Q: The target is a bacterial DUF7689 domain-containing protein: MESLVEVFGGLDYEPCGNNGLESGFEKIALYERDGRFEHAALQTSTGRWRSKMGEGPVIEHPSPESLADGMYGNPTILMRRRRG

The starting binder is an antibody Fv: VH: DVQLQESGPSLVKPSQTLSLTCSVTGDSKNNIFWSWIRKFPGNRLEYMGYVMFNGNAFYNPSLKSRISITRDTSKNQYYLDLNSVTTEDTATYYCANGDLDYWGQGTLVTVSA VL: DIVLTQSPATLSVTPGNSVSLSCRASQSIRDSLHWYQQKSHESPRLLIKYASELESGIPSRFRGRGRGTRFRLSINSVETEDFGMYFCQQSRSLLLTFGGGTKLEIK

A model of the two together, with the target as the first chain:
Amino acid sequence: MESLVEVFGGLDYEPCGNNGLESGFEKIALYERDGRFEHAALQTSTGRWRSKMGEGPVIEHPSPESLADGMYGNPTILMRRRRG
Amino acid sequence: DVQLQESGPSLVKPSQTLSLTCSVTGDSKNNIFWSWIRKFPGNRLEYMGYVMFNGNAFYNPSLKSRISITRDTSKNQYYLDLNSVTTEDTATYYCANGDLDYWGQGTLVTVSA
Amino acid sequence: DIVLTQSPATLSVTPGNSVSLSCRASQSIRDSLHWYQQKSHESPRLLIKYASELESGIPSRFRGRGRGTRFRLSINSVETEDFGMYFCQQSRSLLLTFGGGTKLEIK
């Protein structure tokens, strides 16, 4: 997971502790199971989140927590970057 | 707005476990990480780590063999345990949210025989 | 670890004069640099986030600037309530780090 923080850091993301919508920022949540990266959820412009469930459809959900303890593990790192 | 308050003993003997509680009140919506920070004599601040709502934690590597940060979401409380303390762990301990824009008032813990 | 070096360690100033405090990062942290004030017997108070964004309720005499590795906090016309410790903090990495602080004291 820490190496993924460096990868997303190269895309201007940085760690954050708030999953709410912040003006001028876009956010991702990184999911982990058994110490391995499993999934990234993307915050939409409304503050809801989008996830792609393997080869299934993209779903929209209210928070990273709403998919916690599911098939993709748990959100363990939240990151944000400035838009544009 | 969020209010945080630390509680626990002010004096701990060497080799014991330092245990503190952070009680969070107010609107904590969207704050999914809760942090512990300490300030040593001489004004050095050290980030100790965080815990998420689901119990997952990140620890400062310098502490990771001795530190545990846990939570009880039903009580909105977050706990710091620091094992095997020495006099070098004497500090003021703060809890804060993940972005460090809300801090508790801090509690001085002295480690002394 | 990202090391933040603050200078000077102590800054003596007469109220009414202006000052500038420095924070240098060991590697680029873009604008992920935040400034805190801490007075005696109080918790740290966030003044400025993201190098230049003034927090709500903070007087406009505080101003931050910088990007990359070099950052400054300016206080225009220092008031008596401004004396205390100032810390910079970076949020670029998962392990958050703080500068060693600058003590602002009355001359």

Where do they meet?

A: VH lies against the target's Gly17 to Gly20 loop and the strand from Pro75 to Leu78. VL faces Gly9 to Pro15 and the arginines Arg80 and Arg82. Numbering is sequential along each chain, with no antibody scheme. All the complexes are models, and every binding outcome is a prediction drawn from them.

Q: The first step is VL S32T/S91T/L94E. Both serines hydrogen-bond to target Glu14, and Leu94 rests on target Pro15 and Ile77. What happens?

A: It is a large predicted loss, with no reliable pose. Putting a charge against that nonpolar patch is plausibly costly, though the threonines could also crowd Glu14.

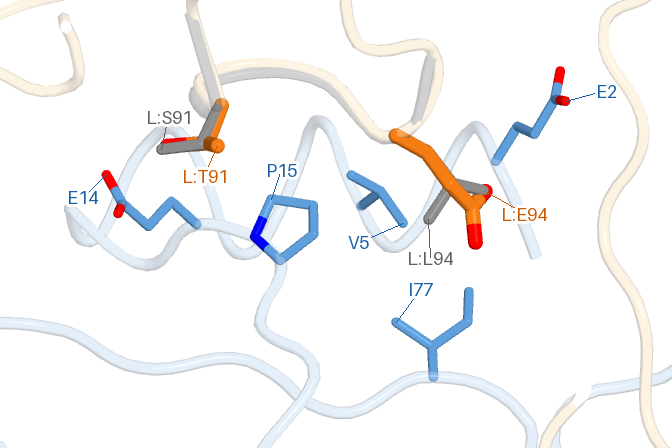
VL L94E and S91T laid onto the earlier pose near target Glu14, Pro15 and Ile77, with old side chains gray, new ones orange and target residues blue. Each close-up shows one of several predicted models, with close polar atoms joined by dashes; the text goes by what most predictions agree on, which may be fewer bonds.

Q: In VH N30H, the asparagine pairs backbones with target Asn19 and touches Asn19 and Gly20. How does histidine fare?

A: The score is about level, so the start remains the running best. His30 keeps the backbone bond and adds another hydrogen bond to Asn19, to no evident benefit.

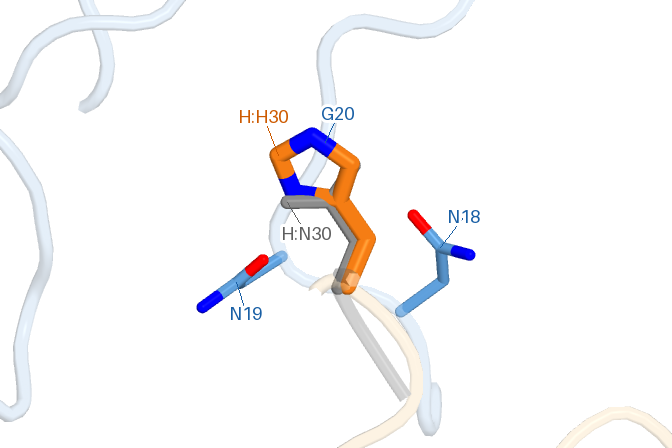
VH N30H beside target Asn18, Asn19 and Gly20.

Q: What about VL E53M/R92L/L94I? Glu53 forms a salt bridge with target Arg82, Arg92 bonds to the backbone of target Gly9 and Tyr13, and Leu94 covers Pro15 and Ile77.

A: This is inferior by the score, and its placement is uncertain. Methionine and leucine cannot make those polar links, and isoleucine branches differently, but the effects cannot be separated.

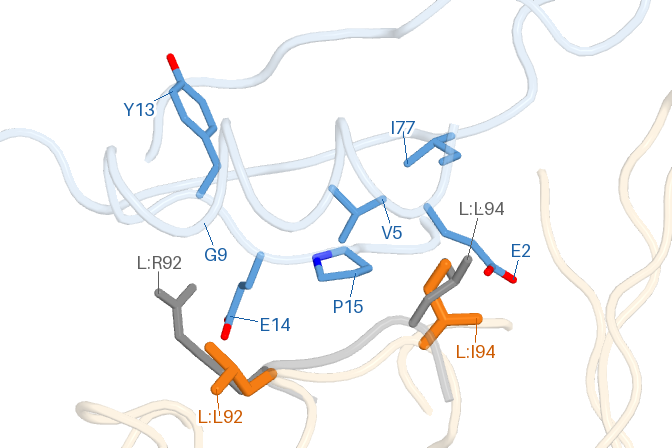
VL R92L and L94I near target Gly9, Tyr13, Pro15 and Ile77.

Q: VL Tyr50 hydrogen-bonds to target Glu14 and Arg80 and leans on Phe25 and Arg80. What does Y50T do?

A: It makes no real difference to the prediction and is not kept. Thr50 retains only a bond to Arg80, suggesting that the ring is dispensable.

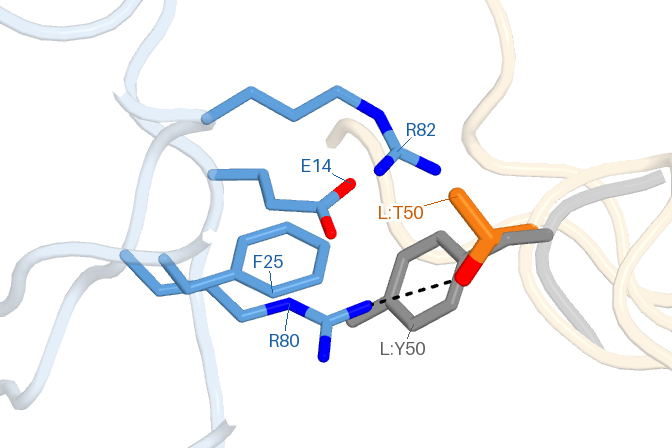
VL Y50T with target Glu14, Phe25, Arg80 and Arg82.

Q: And VH N30T with VL Y50F, changing the Asn19 contact and that same tyrosine together?

A: The pair ties with the running best, which stands. Thr30 keeps the backbone pairing and bonds to target Asn18. Phe50 lies against target Glu14, Phe25, Arg80 and Arg82, so packing may make up for the missing hydroxyl.

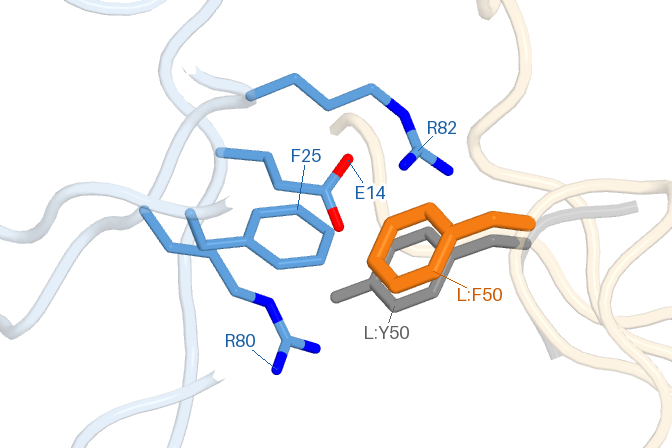
VL Y50F among target Glu14, Phe25, Arg80 and Arg82.

Q: Next is VH D99Y with VL S91L/R92N. Asp99, in CDR-H3, bridges to target Arg80 and bonds to the Gly17 backbone, close to the like-charged Glu22. Ser91 holds Glu14, and Arg92 reaches Gly9 and Tyr13.

A: The predicted loss is large, and the model settles on no clear pose. Bulky side chains replace two small polar ones, probably disrupting their bonds, though no single change can be blamed.

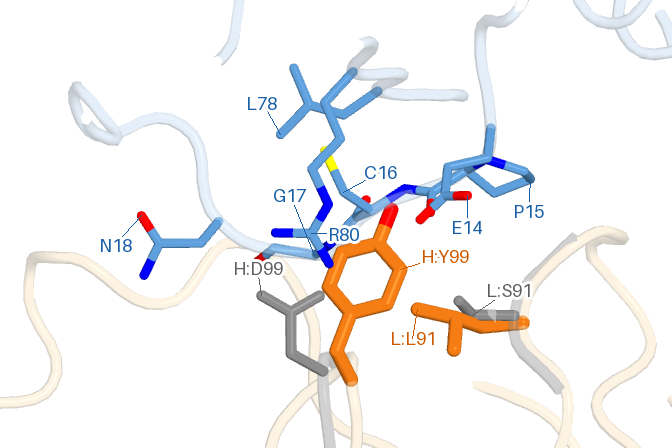
VH D99Y and VL S91L laid onto the earlier pose near target Glu14, Gly17 and Arg80.

Q: VH Asn54, in CDR-H2, only grazes target Asn74 and Pro75. What comes of N54L?

A: A predicted gain, and it becomes the running best. Leu54 settles onto target Ala68, Asn74 and Pro75, while VH Phe33 picks up Thr76 and VH Met52 leaves Pro75 and Thr76. A nonpolar side chain probably suits the alanine and proline better than an amide does.

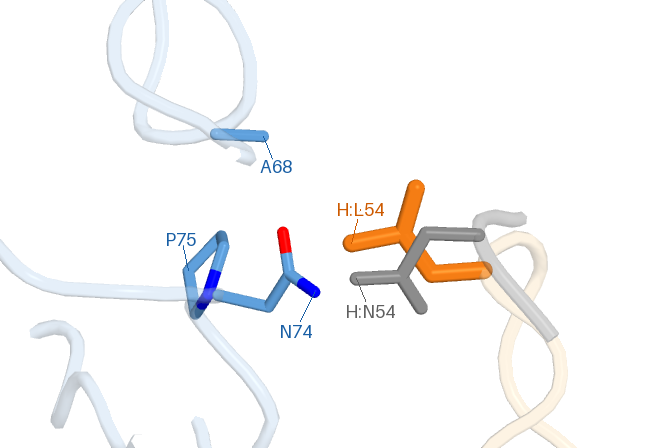
VH N54L with target Ala68, Asn74 and Pro75.

Q: How does VL Y50H compare, given the tyrosine's bonds to target Glu14 and Arg80 and its contact with Phe25?

A: It is superior by the score and is carried forward. His50 keeps the Glu14 bond and the Phe25 contact but lets go of Arg80. A smaller polar ring may fit better beside Glu14, though the contacts alone do not explain the gain.

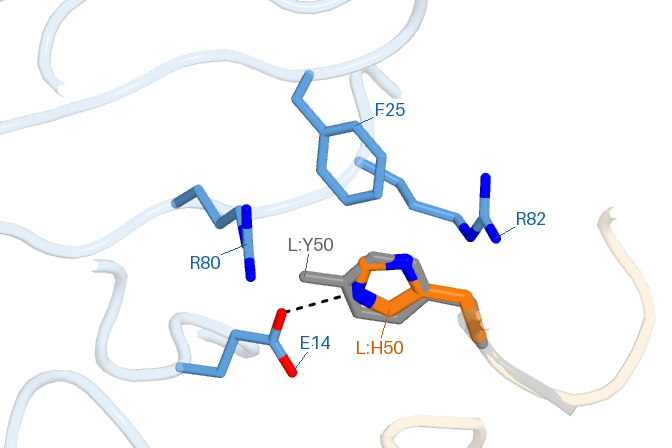
VL Y50H beside target Glu14, Phe25, Arg80 and Arg82.

Q: VH D99T alters only the aspartate that binds target Arg80 and Gly17 near Glu22. What is the result?

A: A large predicted loss follows, with no dependable pose. Threonine removes any repulsion from Glu22 but cannot form the salt bridge, which appears to matter much more. The earlier tyrosine variant fits that reading.

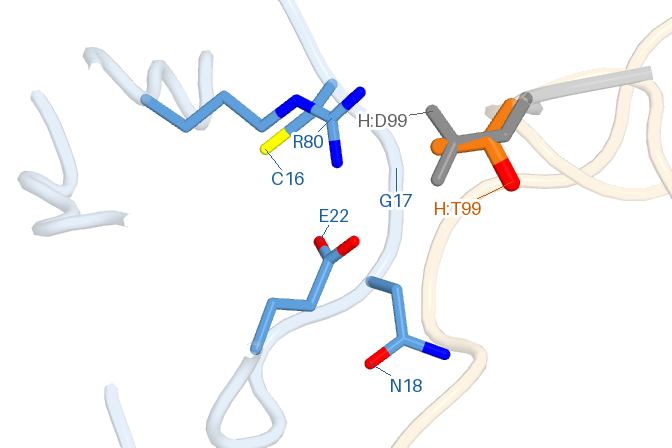
VH D99T near target Gly17, Glu22 and Arg80.

Q: Consider VH N30H/I32Q/G98S. Asn30 pairs with target Asn19, Ile32 pairs backbones with Gly17 and touches Asn19 and Leu78, and Gly98 just brushes Gly17.

A: By the score it is far inferior, despite new hydrogen bonds from His30 to Asn19, Gln32 to target Glu65 and Ser98 to Gly17. Both Gln32 and VH Phe33 are off Leu78, and Phe33 also loses Ile77. N30H was neutral alone, so suspicion falls on the other two, perhaps through that lost nonpolar packing.

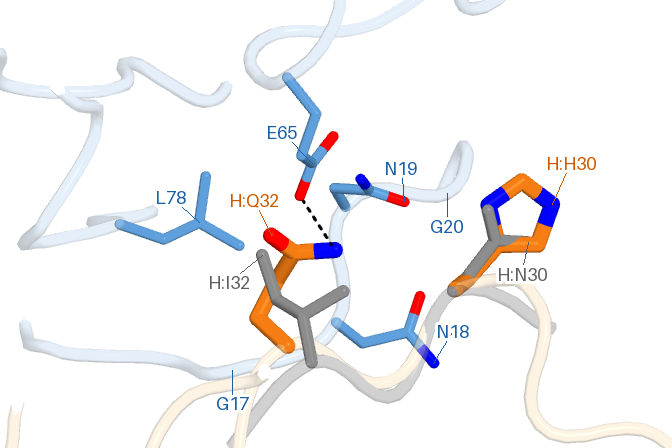
VH I32Q and N30H with target Gly17, Asn19, Glu65 and Leu78.

Q: VH Asn56 sits against target Thr76. What does N56T bring?

A: Neither a predicted gain nor a loss, and it is set aside. Thr56 touches the same residue, so the amide seems unnecessary.

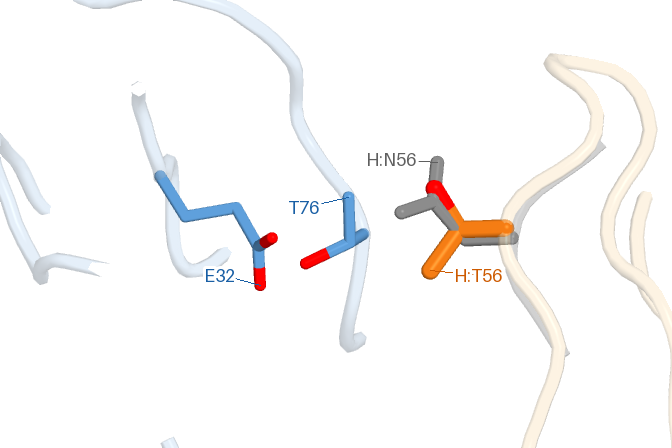
VH N56T near target Glu32 and Thr76.

Q: VL Arg92 now lies on target Gly9 and bonds to its backbone. What about R92A?

A: The score hardly moves, and arginine stays. Ala92 merely skims target Pro15, so the arginine's contacts seem to add little. This hints that the earlier losses involving position 92 came from the accompanying changes.

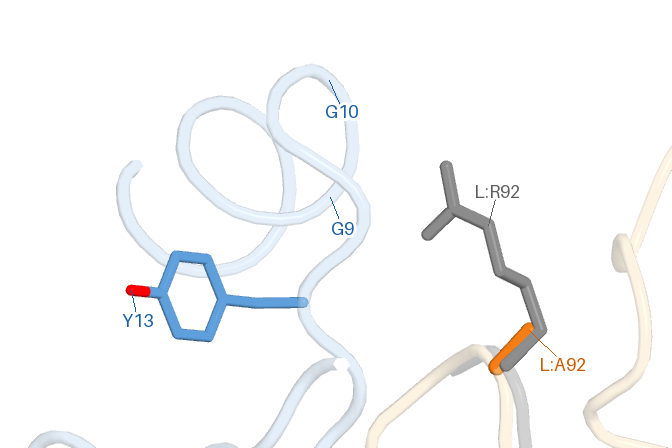
VL R92A near target Gly9, Gly10 and Tyr13.

Q: And VH L54V, where leucine rests on target Asn74 and Pro75?

A: The two come out even, and leucine is retained. Val54 reaches only Asn74, so nonpolar character may count for more than length.

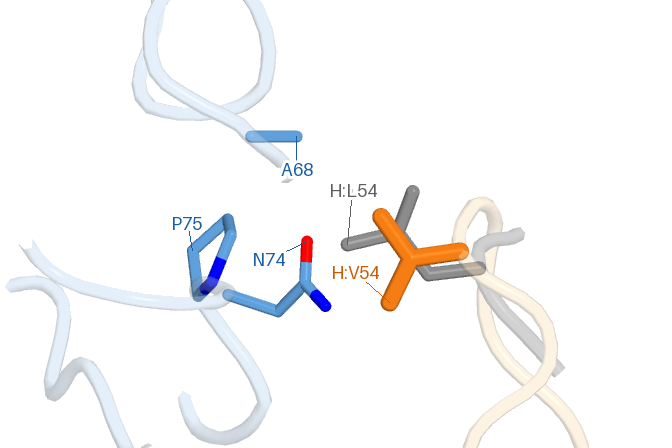
VH L54V with target Ala68, Asn74 and Pro75.

Q: The next step joins VH F53I with VL S32K/L54S. Phe53 touches target Glu65, Ser32 bonds to Glu14, and VL Leu54 has no lasting target contact.

A: Together they give a predicted gain, and all three enter the running best. Lys32 forms a salt bridge with target Asp12, bonds to its backbone and lies along Glu14. Ile53 only grazes Glu65, which VH Leu54 now touches, and VL Ser54 stays clear of the target. A positive charge between two acids is the likeliest explanation, but it is not tested alone.

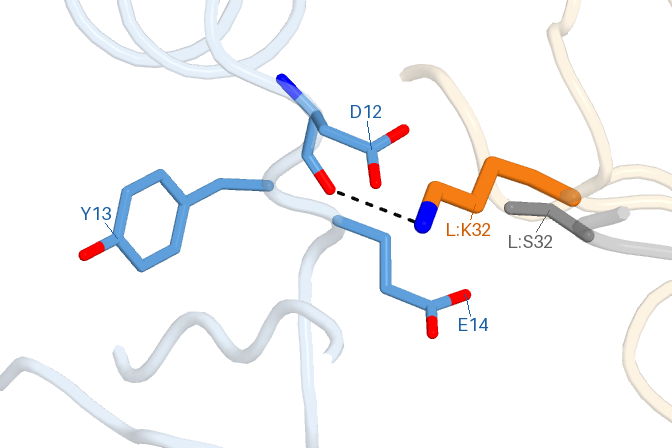
VL S32K beside target Asp12, Tyr13 and Glu14.

Q: What of VH N56S/G98Y, with Asn56 on target Thr76 and Gly98 scarcely reaching Gly17?

A: The pair is superior by the score, and both are kept. Ser56 stays on Thr76, Tyr98 spreads over target Pro15, Cys16 and Gly17, and the backbone of VH Lys29 gains a bond to Asn18. The ring probably covers surface that glycine left open, though the serine may contribute.

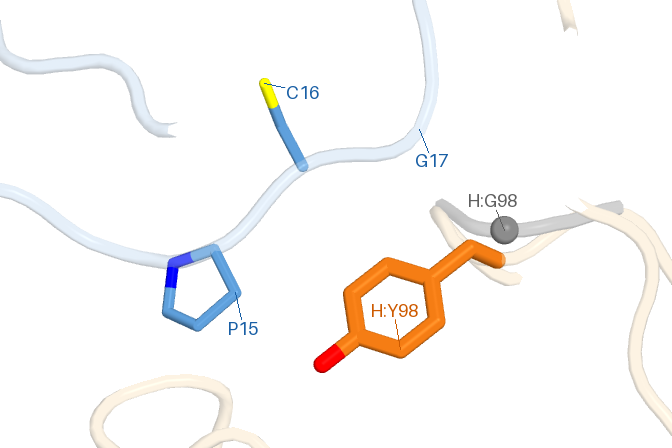
VH G98Y with target Pro15, Cys16 and Gly17.

Q: VH Asn30 now has its backbone pairing and a further bond to target Asn19, and still touches Gly20. How does N30D do?

A: The prediction is essentially unchanged, so Asn30 remains. Asp30 drops the extra bond and the Lys29 bond also goes, but the backbone pairing survives. It does so with every residue tried here, which may explain the tolerance.

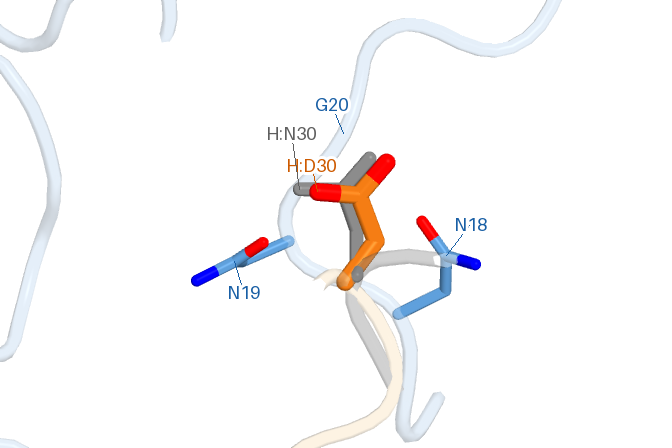
VH N30D beside target Asn18, Asn19 and Gly20.

Q: Then VH Y50E/Y98W with VL L94F? VH Tyr50 lightly touches target Thr76 and Ile77, Tyr98 covers Pro15 to Gly17, and Leu94 sits on Pro15 and Ile77.

A: This brings a large predicted loss. Trp98 and Phe94 keep their predecessors' partners, while Glu50 has no stable target contact. VH Phe33 loses Ile77 and VH Ser56 loses Thr76. The larger rings or the new charge may disturb the fit along that strand, but the cause is unresolved.

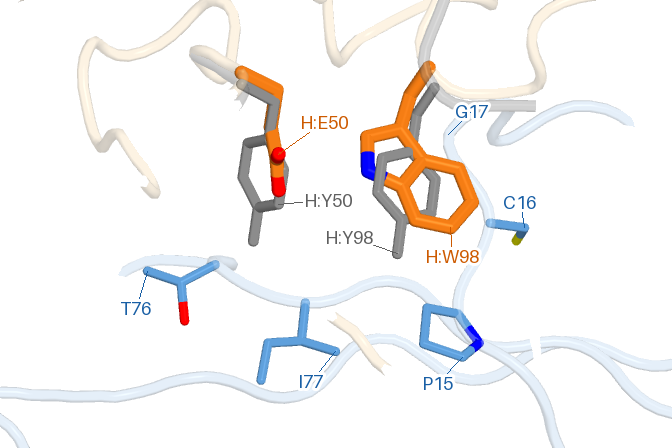
VH Y98W and Y50E near target Pro15, Cys16, Gly17, Thr76 and Ile77.

Q: Which design is best overall?

A: The one carrying VH F53I/N54L/N56S/G98Y and VL S32K/Y50H/L54S. It is far superior to the start by the score, and its interface is modeled with confidence: VH: DVQLQESGPSLVKPSQTLSLTCSVTGDSKNNIFWSWIRKFPGNRLEYMGYVMILGSAFYNPSLKSRISITRDTSKNQYYLDLNSVTTEDTATYYCANYDLDYWGQGTLVTVSA VL: DIVLTQSPATLSVTPGNSVSLSCRASQSIRDKLHWYQQKSHESPRLLIKHASESESGIPSRFRGRGRGTRFRLSINSVETEDFGMYFCQQSRSLLLTFGGGTKLEIK

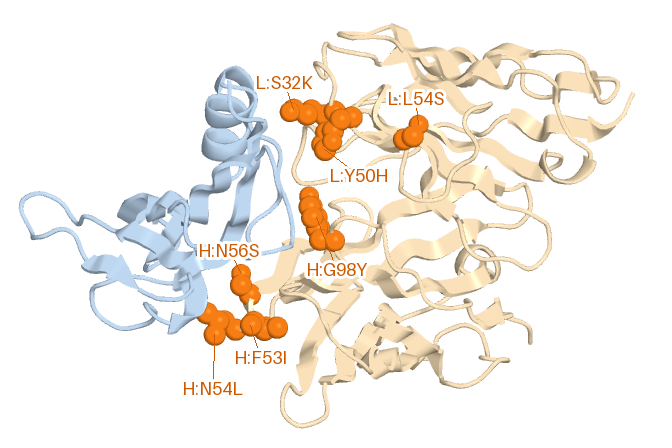
The final complex, with the target pale blue, the binder pale orange and side chains that differ from the start as orange spheres.

Q: So what does this target want from a binder?

A: The predictions most clearly favor keeping aspartate at VH 99, paired with target Arg80. They also favor a nonpolar residue at VH 54 near target Pro75, and histidine at VL 50 beside Glu14. Lysine at VL 32 facing Asp12 and tyrosine at VH 98 over Pro15 to Gly17 look useful, though each arrives with other changes.

The best model also keeps backbone bonds from VH 30 and 32 to the target loop, the VL Ser91 bond to Glu14, and salt bridges from VL Arg30 to Asp12 and VL Glu53 to Arg82. VH Ile32, VH Phe33 and VL Leu94 supply nonpolar cover for target Leu78, Ile77 and Pro15. The side chains at VH 30, VH 56 and VL 92 tolerate the single changes tried.

The predictions argue against removing the Asp99 charge and, less certainly, against polar or charged residues at VH 32 and VL 94 or enlarging VH 98 and VL 94 alongside a charge at VH 50. Extra hydrogen bonds do not by themselves bring a predicted gain.